# Mutations in a nanobody modelled against a tRNA ligase-type domain

The target is a His/Gly/Thr/Pro-type tRNA ligase C-terminal domain-containing protein from Gammaproteobacteria, and the binder is a 124-residue nanobody. All structures and binding effects described here are computed predictions, not measurements.

Target sequence: MLPEWIHPLPVAIATVDESVINYADTLVDLLRLADLHVLTDHSNSSVARKIKRFHQMKIPNILLVGEQEMKTHQVALRRGKSVTTIEKTKLVEQLLAYRNV

Starting nanobody: EVQLVESGGGLVQPGGSLRLSCAASGRTYNIVIMGWYRQAPGKGRELVAGIIAAGGRTGYADSVKGRFTISRDNAKNTLYLQMNSLRPEDTAVYYCAFLVVFDDDGVLSLRVYWGQGTLVTVSS

Modelled complex:
């Protein structure tokens, strides 16, 4: 489990459609193994609506997963207006690097 | 697999200094967190200091803040612990640990690797 000093930020994951849910769940499983607080939206709502809901909930880290991300073994990380593409094996360390105080 | 080897322990007088090293070999990419832990006789293993691989943010146990400094050399996959102003209560076996992400054919996992430990004795 994570050391107490880390205090990881919550993360949400939004899937484009049902074809990527299994891939997204491998990421959710990894994040939960790393003791991060993960929220998911696998509903049939549009990605834009999922992002809006997570922004309204004040979630600082929003992961976007579509078919392109699945094929390339990546995930898109949205923080505010900024979007960064991250390799799936670098996701945990990158999320832990951020700290809002 | 990842192999960790600590060095630099020994006998030192109170107020003295030691520098511990932890050399990592094997599959050392995708390291998430590196840390130093210690275990005194009759006690559980406790965190001393940690560092996050991305961005290098560090954390320390309250008992060592201001006296110990964790650092790393990415090129050598080596983790260090500079221990200053040592006290008898710092006497323990010190272990390094790495948290590593593995991708085994799409199955992602986290594994913790431990070194064998190096003894630090602080005594007059």
């Amino acid at each position: 489990m994570l050391p107490e000093w880390i205090h990881p930020l919550p993360v949400a994951i939004a899937t484009v459609d049902e074809s990527v849910i299994n891939y997204a769940d491998t990421l959710v499983d990894l994040l939960r193994l790393a003791d991060l607080h993960v929220l998911t939206d696998h509903s049939n709502s549009s990605v834009a609506r999922k992002i809006k809901r997570f922004h309204q909930m004040k979630i600082p880290n929003i992961l976007l997963v579509g078919e392109q991300e699945m094929k390339t073994h990546q995930v898109a990380l949205r923080r505010g207006k900024s979007v960064t593409t991250i390799e799936k094996t670098k996701l945990v360390e990158q999320l832990l690097a951020y700290r809002n105080v | 697999e990842v192999q960790l080897v600590e060095s630099g322990g020994g006998l030192v007088q109170p107020g003295g200094s030691l520098r511990l090293s932890c050399a990592a070999s094997g599959r050392t990419y995708n390291i998430v967190i590196m840390g130093w832990y210690r275990q005194a006789p009759g006690k559980g293993r406790e965190l001393v200091a940690g560092i996050i691989a991305a961005g290098g943010r560090t954390g320390y146990a309250d008992s060592v803040k201001g006296r110990f400094t964790i650092s790393r050399d990415n090129a050598k996959n080596t983790l260090y612990l500079q221990m200053n102003s040592l006290r008898p209560e710092d006497t323990a076996v010190y272990y390094c640990a790495f948290l590593v992400v593995f991708d085994d054919d799409g199955v992602l996992s986290l594994r913790v690797y431990w070194g064998q430990g190096t003894l630090v004795t602080v005594s007059s």

Residues are numbered sequentially along each chain, without an antibody numbering scheme.

The starting design sits on a largely helical surface, using all three of its binding loops. In CDR1, N30 hydrogen-bonds to target K90, V32 lies against target V92 and E93, and I33 meets target I6 and L96. In CDR2, I52 covers target W5, I6 and L96, A54 rests on target E93, and R57 reaches target W5, L96 and R99. In CDR3, D103 forms a salt bridge with target K88, V101 touches target T89, and L108 and L110 together cover the target's L30, L33 and A34.

Each candidate carries mutations in the nanobody and is compared with the parent, the highest-ranking design at that point.

## CDR2 at W5 and CDR3 at K88

The first candidate combines G50L and R57G. G50 only grazes target W5, whereas R57 lies against target W5 and R99 and hydrogen-bonds to the backbone of target L96. The candidate ranks far lower, and no reliable complex is predicted. Glycine relieves the closeness of two positive charges but gives up the arginine's packing and hydrogen bonding. Leucine may also crowd the tryptophan.

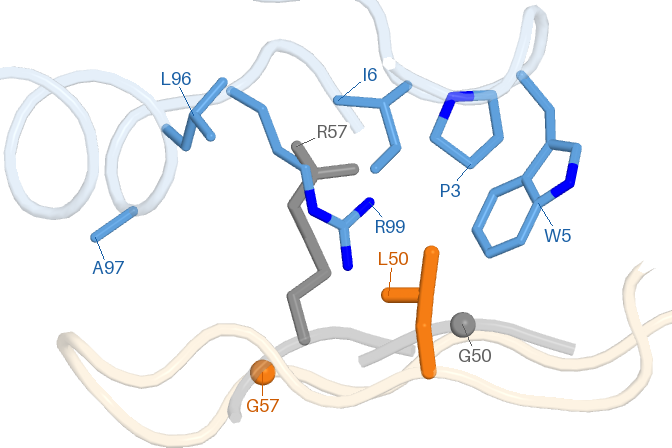
R57G and G50L near target W5, L96 and R99, with old side chains gray, new ones orange and target residues blue. Throughout, dashed lines are the polar contacts of just the one model drawn; the discussion ignores those that don't recur across predictions.

T58E and G59M alter two neighbouring residues that each brush target W5. The predicted effect is strongly negative, leaving the nanobody without a well-defined position. Such light contacts do not explain the loss, although longer side chains might disturb how this end of CDR2 sits.

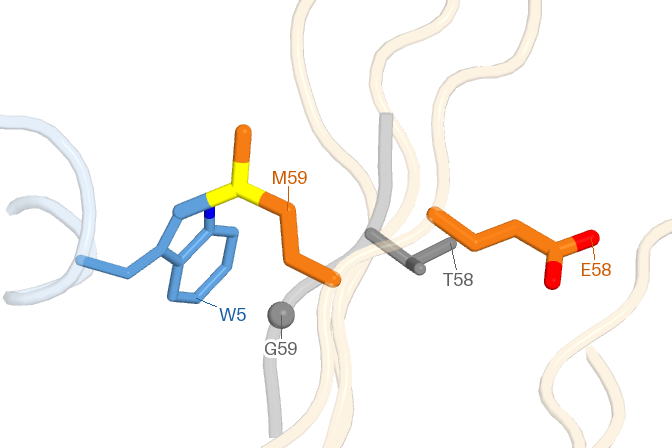
G59M and T58E beside target W5.

R57W and D103Y replace the arginine at target W5, L96 and R99 and the aspartate that pairs with target K88 and touches target T89. This candidate ranks much lower, with no dependable binding mode. Aromatic rings offer more surface, but tyrosine cannot form the salt bridge, and tryptophan probably cannot reproduce the arginine's reach to the target backbone.

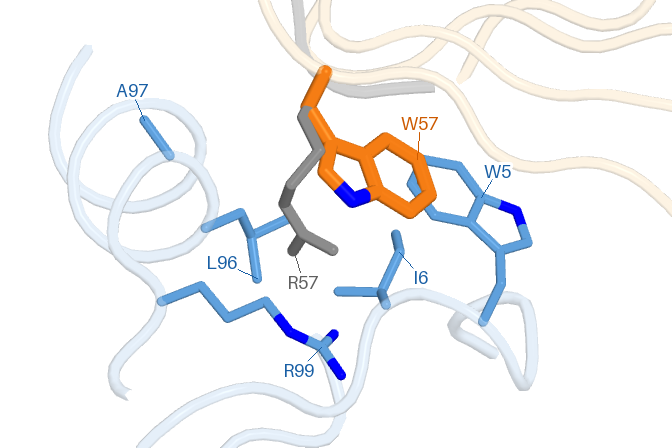
R57W overlaid on the parent's pose, with target W5, L96 and R99.

D103G removes the partner of target K88, while L110F enlarges a leucine resting on target L30, L33 and A34. The predicted effect is large and negative, and the placement becomes uncertain. The lost charge pair, a looser CDR3 or a poorly fitting ring could each be responsible.

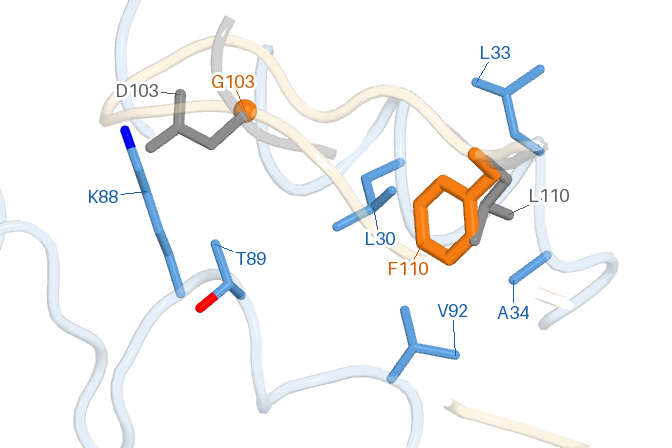
L110F and D103G overlaid on the parent's pose, with target L30, L33, A34 and K88.

## CDR1 and the helix bearing K90 and E93

Y29D changes a CDR1 tyrosine that has no persistent target contact, and T58S shortens the threonine at the edge of target W5. The candidate ranks higher and becomes the parent. The backbone of D29 now hydrogen-bonds to target K90, and binder A54 gains contact with target Q94, while S58 still only brushes the tryptophan. Because the new bond uses the backbone, the benefit may come from a shift in the loop, perhaps helped by a negative charge near the lysine.

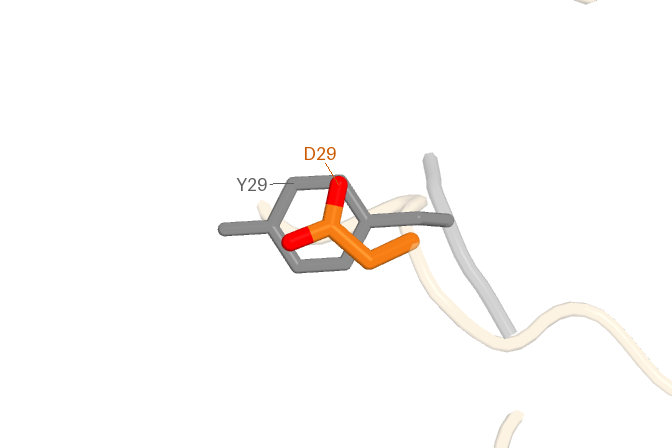
Y29D, with no target residue close enough to be drawn.

I31V trims a residue that grazes target E93, and G106S adds a side chain where CDR3 passes target T26 and K88. Modest as these mutations look, the candidate ranks far lower and cannot be placed reliably. The contacts offer little explanation. Glycine allows backbone angles that other residues disfavor, so G106 may be needed for the shape of the loop.

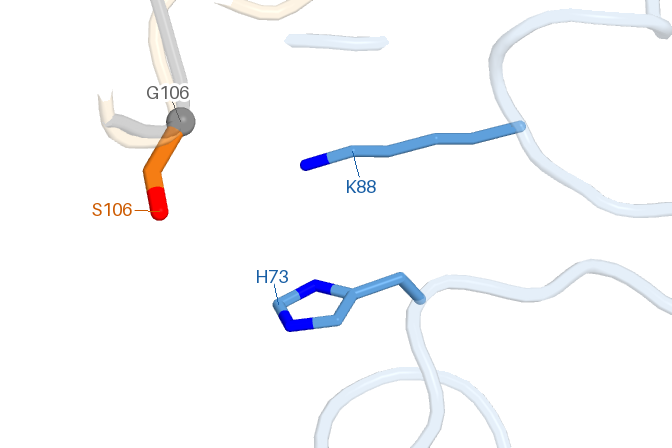
G106S near target H73 and K88.

N30S comes together with L108I. In this parent, N30 hydrogen-bonds to target T89 and K90, and L108 nestles against target L30 and K88. The predicted effect is sharply negative, with no trustworthy complex. Serine may be too short to keep the asparagine's bonds, and isoleucine branches closer to the backbone than leucine, which could spoil the fit.

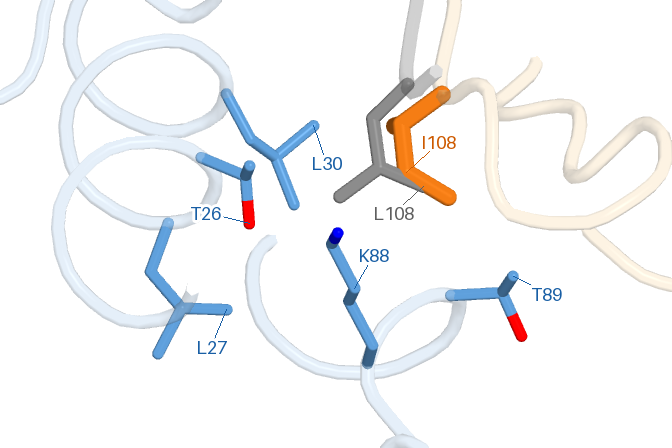
L108I among target T26, L27, L30 and K88.

The next candidate carries D29E, V32P, G50S and A53H. D29 has the backbone bond to target K90, V32 sits on target V92 and E93, and G50 and A53 lightly touch target W5 and E93, respectively. It ranks far below the parent and has no settled orientation. Proline could distort CDR1 and histidine could crowd the helix, but the individual effects cannot be separated.

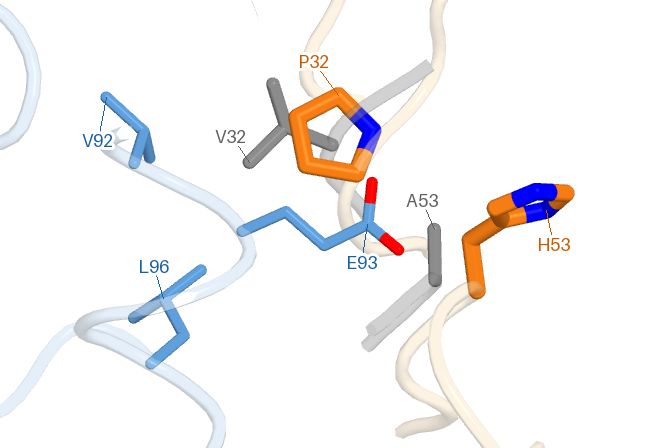
V32P and A53H facing target V92, E93 and L96.

## The hydrophobic patches around I6 and A34

G50R, S58P and G106Y alter residues at the fringe of the interface, the first two by target W5 and the third by target T26 and K88. They come with L110T, at a leucine now resting on target L33 and A34. The predicted effect is strongly negative, and no credible arrangement emerges. Threonine offers less nonpolar surface to that patch, while the other mutations add bulk or constrain the backbone.

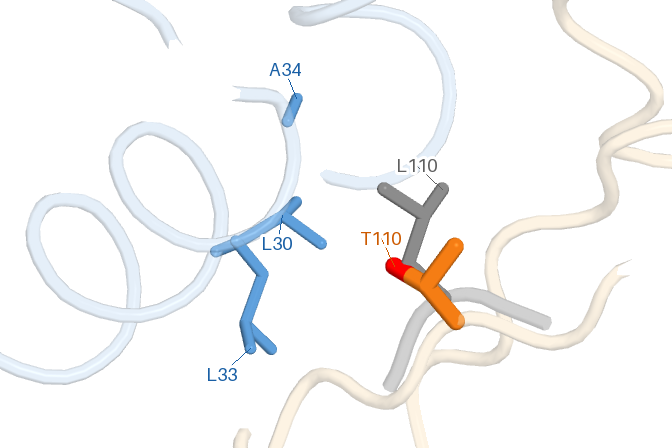
L110T overlaid on the parent's pose, with target L30, L33 and A34.

I33L changes the branching of a side chain lying on target I6 and L96, and S58T restores the original threonine beside target W5. The predicted effect is positive, and both mutations are carried forward. Binder L33 keeps target I6 and exchanges target L96 for P3 and W5, while binder R57 gains a hydrogen bond to the backbone of target I6. T58 remains peripheral, so the leucine's fit is the likelier cause, although it is not tested alone.

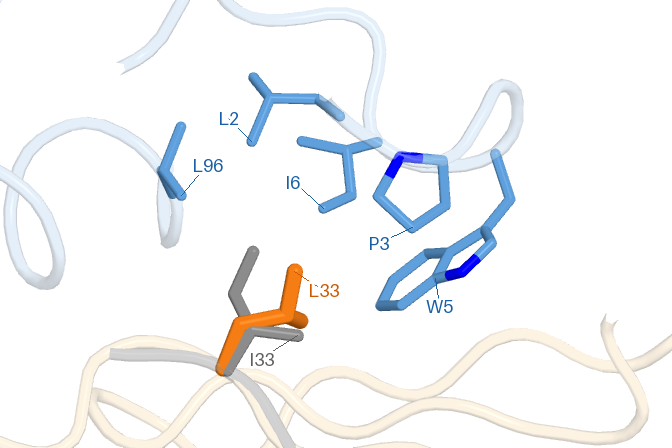
I33L among target L2, P3, W5, I6 and L96.

N30D, I52E, R57N and L99I are introduced together. N30 bonds to target T89 and K90, I52 covers target W5, I6 and L96, and R57 bonds to the backbone of target I6 and L96. Binder L99 merely skims target L2. The candidate ranks much lower, without a convincing complex. Glutamate places a charge on a hydrophobic patch, which is probably costly, and asparagine lacks the arginine's length.

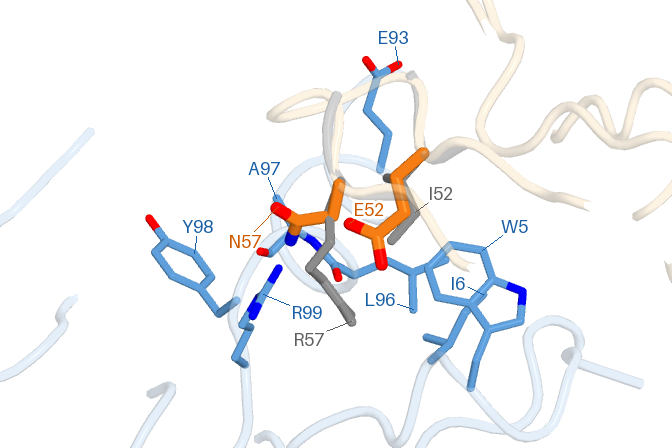
R57N and I52E overlaid on the parent's pose, with target W5, I6, L96 and R99.

G59R places a long cationic side chain where glycine grazes target W5, and L108I again alters the leucine on target L30 and K88. The predicted effect is heavily negative, and the binding mode is unresolved. Both candidates containing L108I fare poorly, which suggests that leucine's shape matters, though each has another mutation that could account for the result.

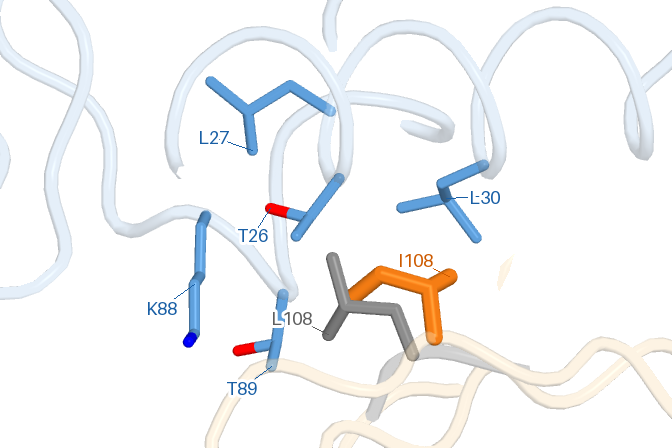
L108I overlaid on the parent's pose, with target T26, L27, L30 and K88.

## Side-chain size along the rim

V32F and G106W put aromatic rings in place of the valine on target V92 and E93 and the glycine near target T26 and K88. The candidate ranks far lower and is not placed with any certainty. There may be too little room against the helix for phenylalanine. The result also fits the idea that CDR3 needs its glycine, as serine and tyrosine there accompany similar losses.

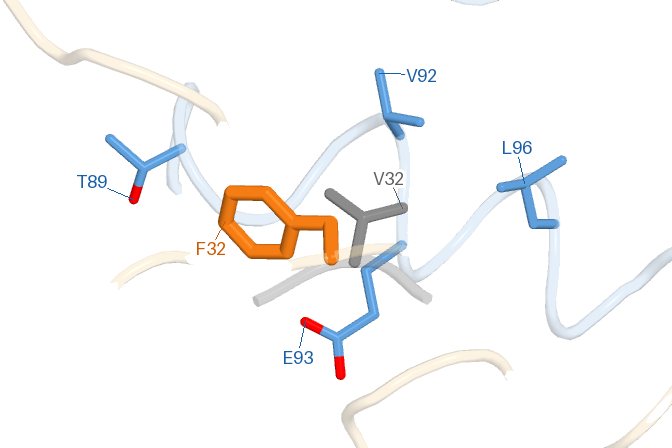
V32F against target T89, V92, E93 and L96.

G50I and G59D replace both glycines that skirt target W5. The predicted effect is large and negative, although a complex is still modelled. I50 now presses on target W5 and D59 just reaches target R99. Binder R57 gains a bond to the backbone of target A97, and binder V112 meets target L2. However, binder I52 and R57 lose their packing on target W5, and binder L33 loses target P3. The added bulk appears to displace more valuable contacts than it creates.

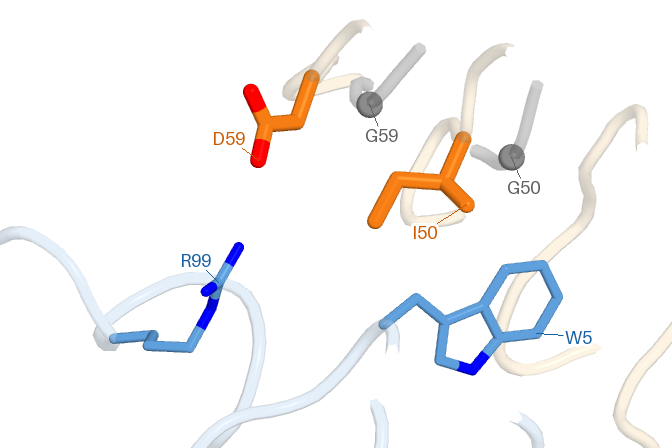
G50I and G59D beside target W5 and R99.

I31T and A53S add hydroxyl groups at residues that lightly touch target E93. They come with V107T and V112G, which change CDR3 valines lacking any lasting target contact. This candidate ranks higher, and all its mutations pass into the parent. T31 and S53 still only brush target E93, and T107 and G112 make no steady contact, so the contacts do not explain the gain. Less exposed hydrophobic surface or a more favorable loop conformation may contribute.

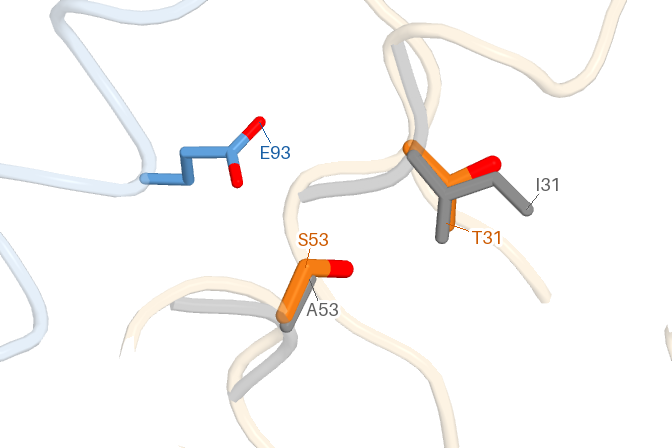
A53S and I31T near target E93.

## Packing around W5 and L96

T31F, L33T, I52L and L110Y make up the next candidate. T31 lies at the edge of target E93, and binder L33 covers target P3, W5 and I6. I52 sits on target W5, I6 and L96, and L110 on target L33 and A34. The predicted effect is strongly negative, with no reliable pose. Shrinking residue 33 while reshaping residue 52 plausibly loosens their shared packing, and the new rings may fit poorly.

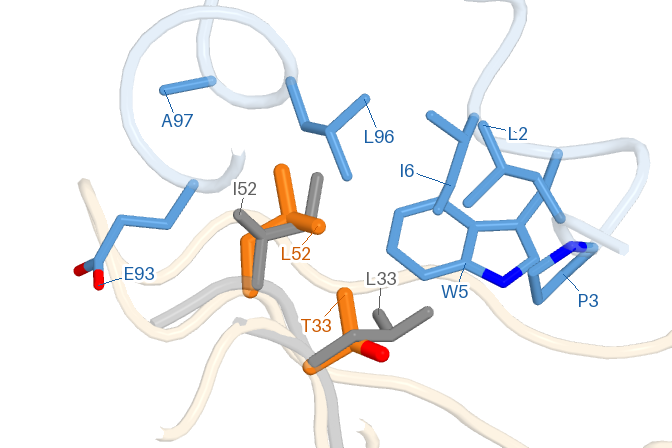
L33T and I52L overlaid on the parent's pose, with target P3, W5, I6 and L96.

G50S adds a small polar group next to target W5, and I52Y enlarges the residue spanning target W5, I6 and L96. The candidate ranks well below the parent, a large drop that leaves its position undetermined. Tyrosine may be too large for a space that suits isoleucine, and even serine could crowd position 50.

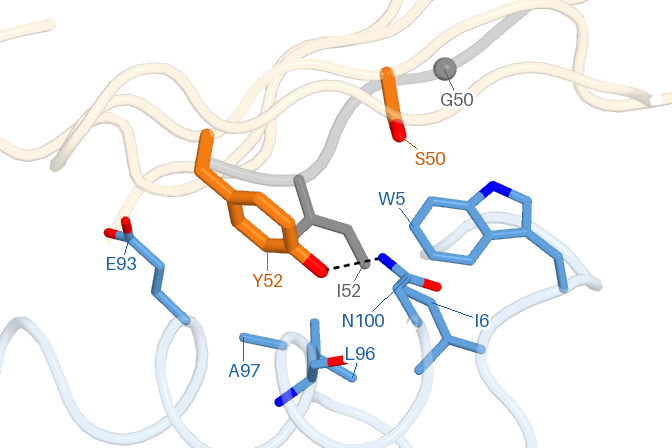
I52Y and G50S near target W5, I6 and L96.

A54G removes the methyl group of a residue that rests on target E93 and hydrogen-bonds to it through the backbone. R57S shortens the arginine that lies on target W5 and R99 and bonds to the backbone of target I6 and L96. The predicted effect is negative and large. In the modelled complex, G54 only grazes target E93 and A97, S57 scarcely reaches target W5, and binder L33 also loses that tryptophan. The smaller residues seem unable to hold CDR2 against the target.

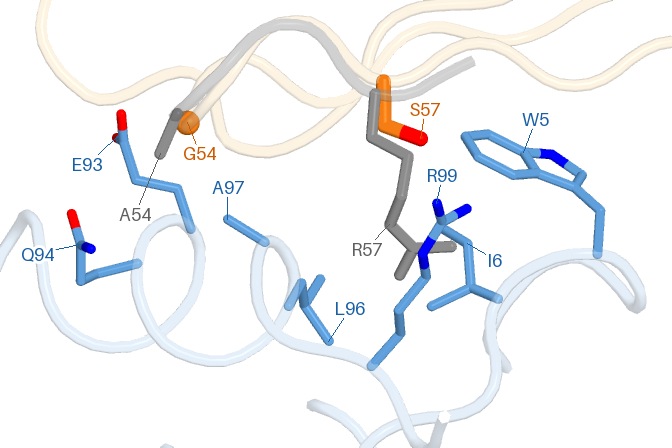
R57S and A54G with target W5, I6, E93, L96 and R99.

## The whole interface

The best design overall is the parent formed by I31T, A53S, V107T and V112G, which also retains Y29D and I33L. It ranks far higher than the starting design, and its interface is predicted with confidence.

Final nanobody: EVQLVESGGGLVQPGGSLRLSCAASGRTDNTVLMGWYRQAPGKGRELVAGIISAGGRTGYADSVKGRFTISRDNAKNTLYLQMNSLRPEDTAVYYCAFLVVFDDDGTLSLRGYWGQGTLVTVSS

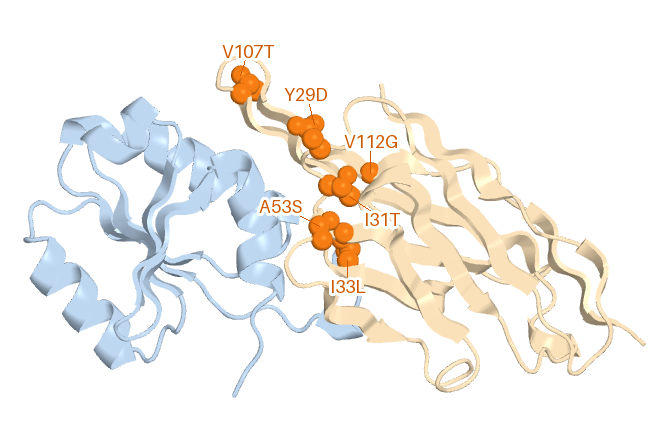
The final complex, with the target pale blue, the binder pale orange and side chains that differ from the start as orange spheres.

Every mutation is tested in combination, so preferences at single positions remain inferences. The predictions favor medium-sized aliphatic side chains on the target's P3, W5, I6 and L96 patch, supplied by binder L33 and I52, with framework L47 also meeting P3. Beside them, binder R57 lies along target W5 and bonds to the backbone of target I6 and L96. Every candidate replacing it ranks far lower, despite its closeness to target R99.

On the target helix running from K88 to E93, the favored partners are compact. Binder D29 and N30 provide hydrogen bonds, V32, A54 and V101 provide close packing, and D103 provides an acid for target K88. The patch at target L30, L33 and A34 is matched by leucines at binder positions 108 and 110.

The predictions disfavor added aromatic bulk at these contacts, charge at position 52, and replacement of the glycines at 50, 59 and 106, even though those glycines hardly touch the target. They are more accepting of small or polar residues at the peripheral binder positions 29, 31, 53, 107 and 112.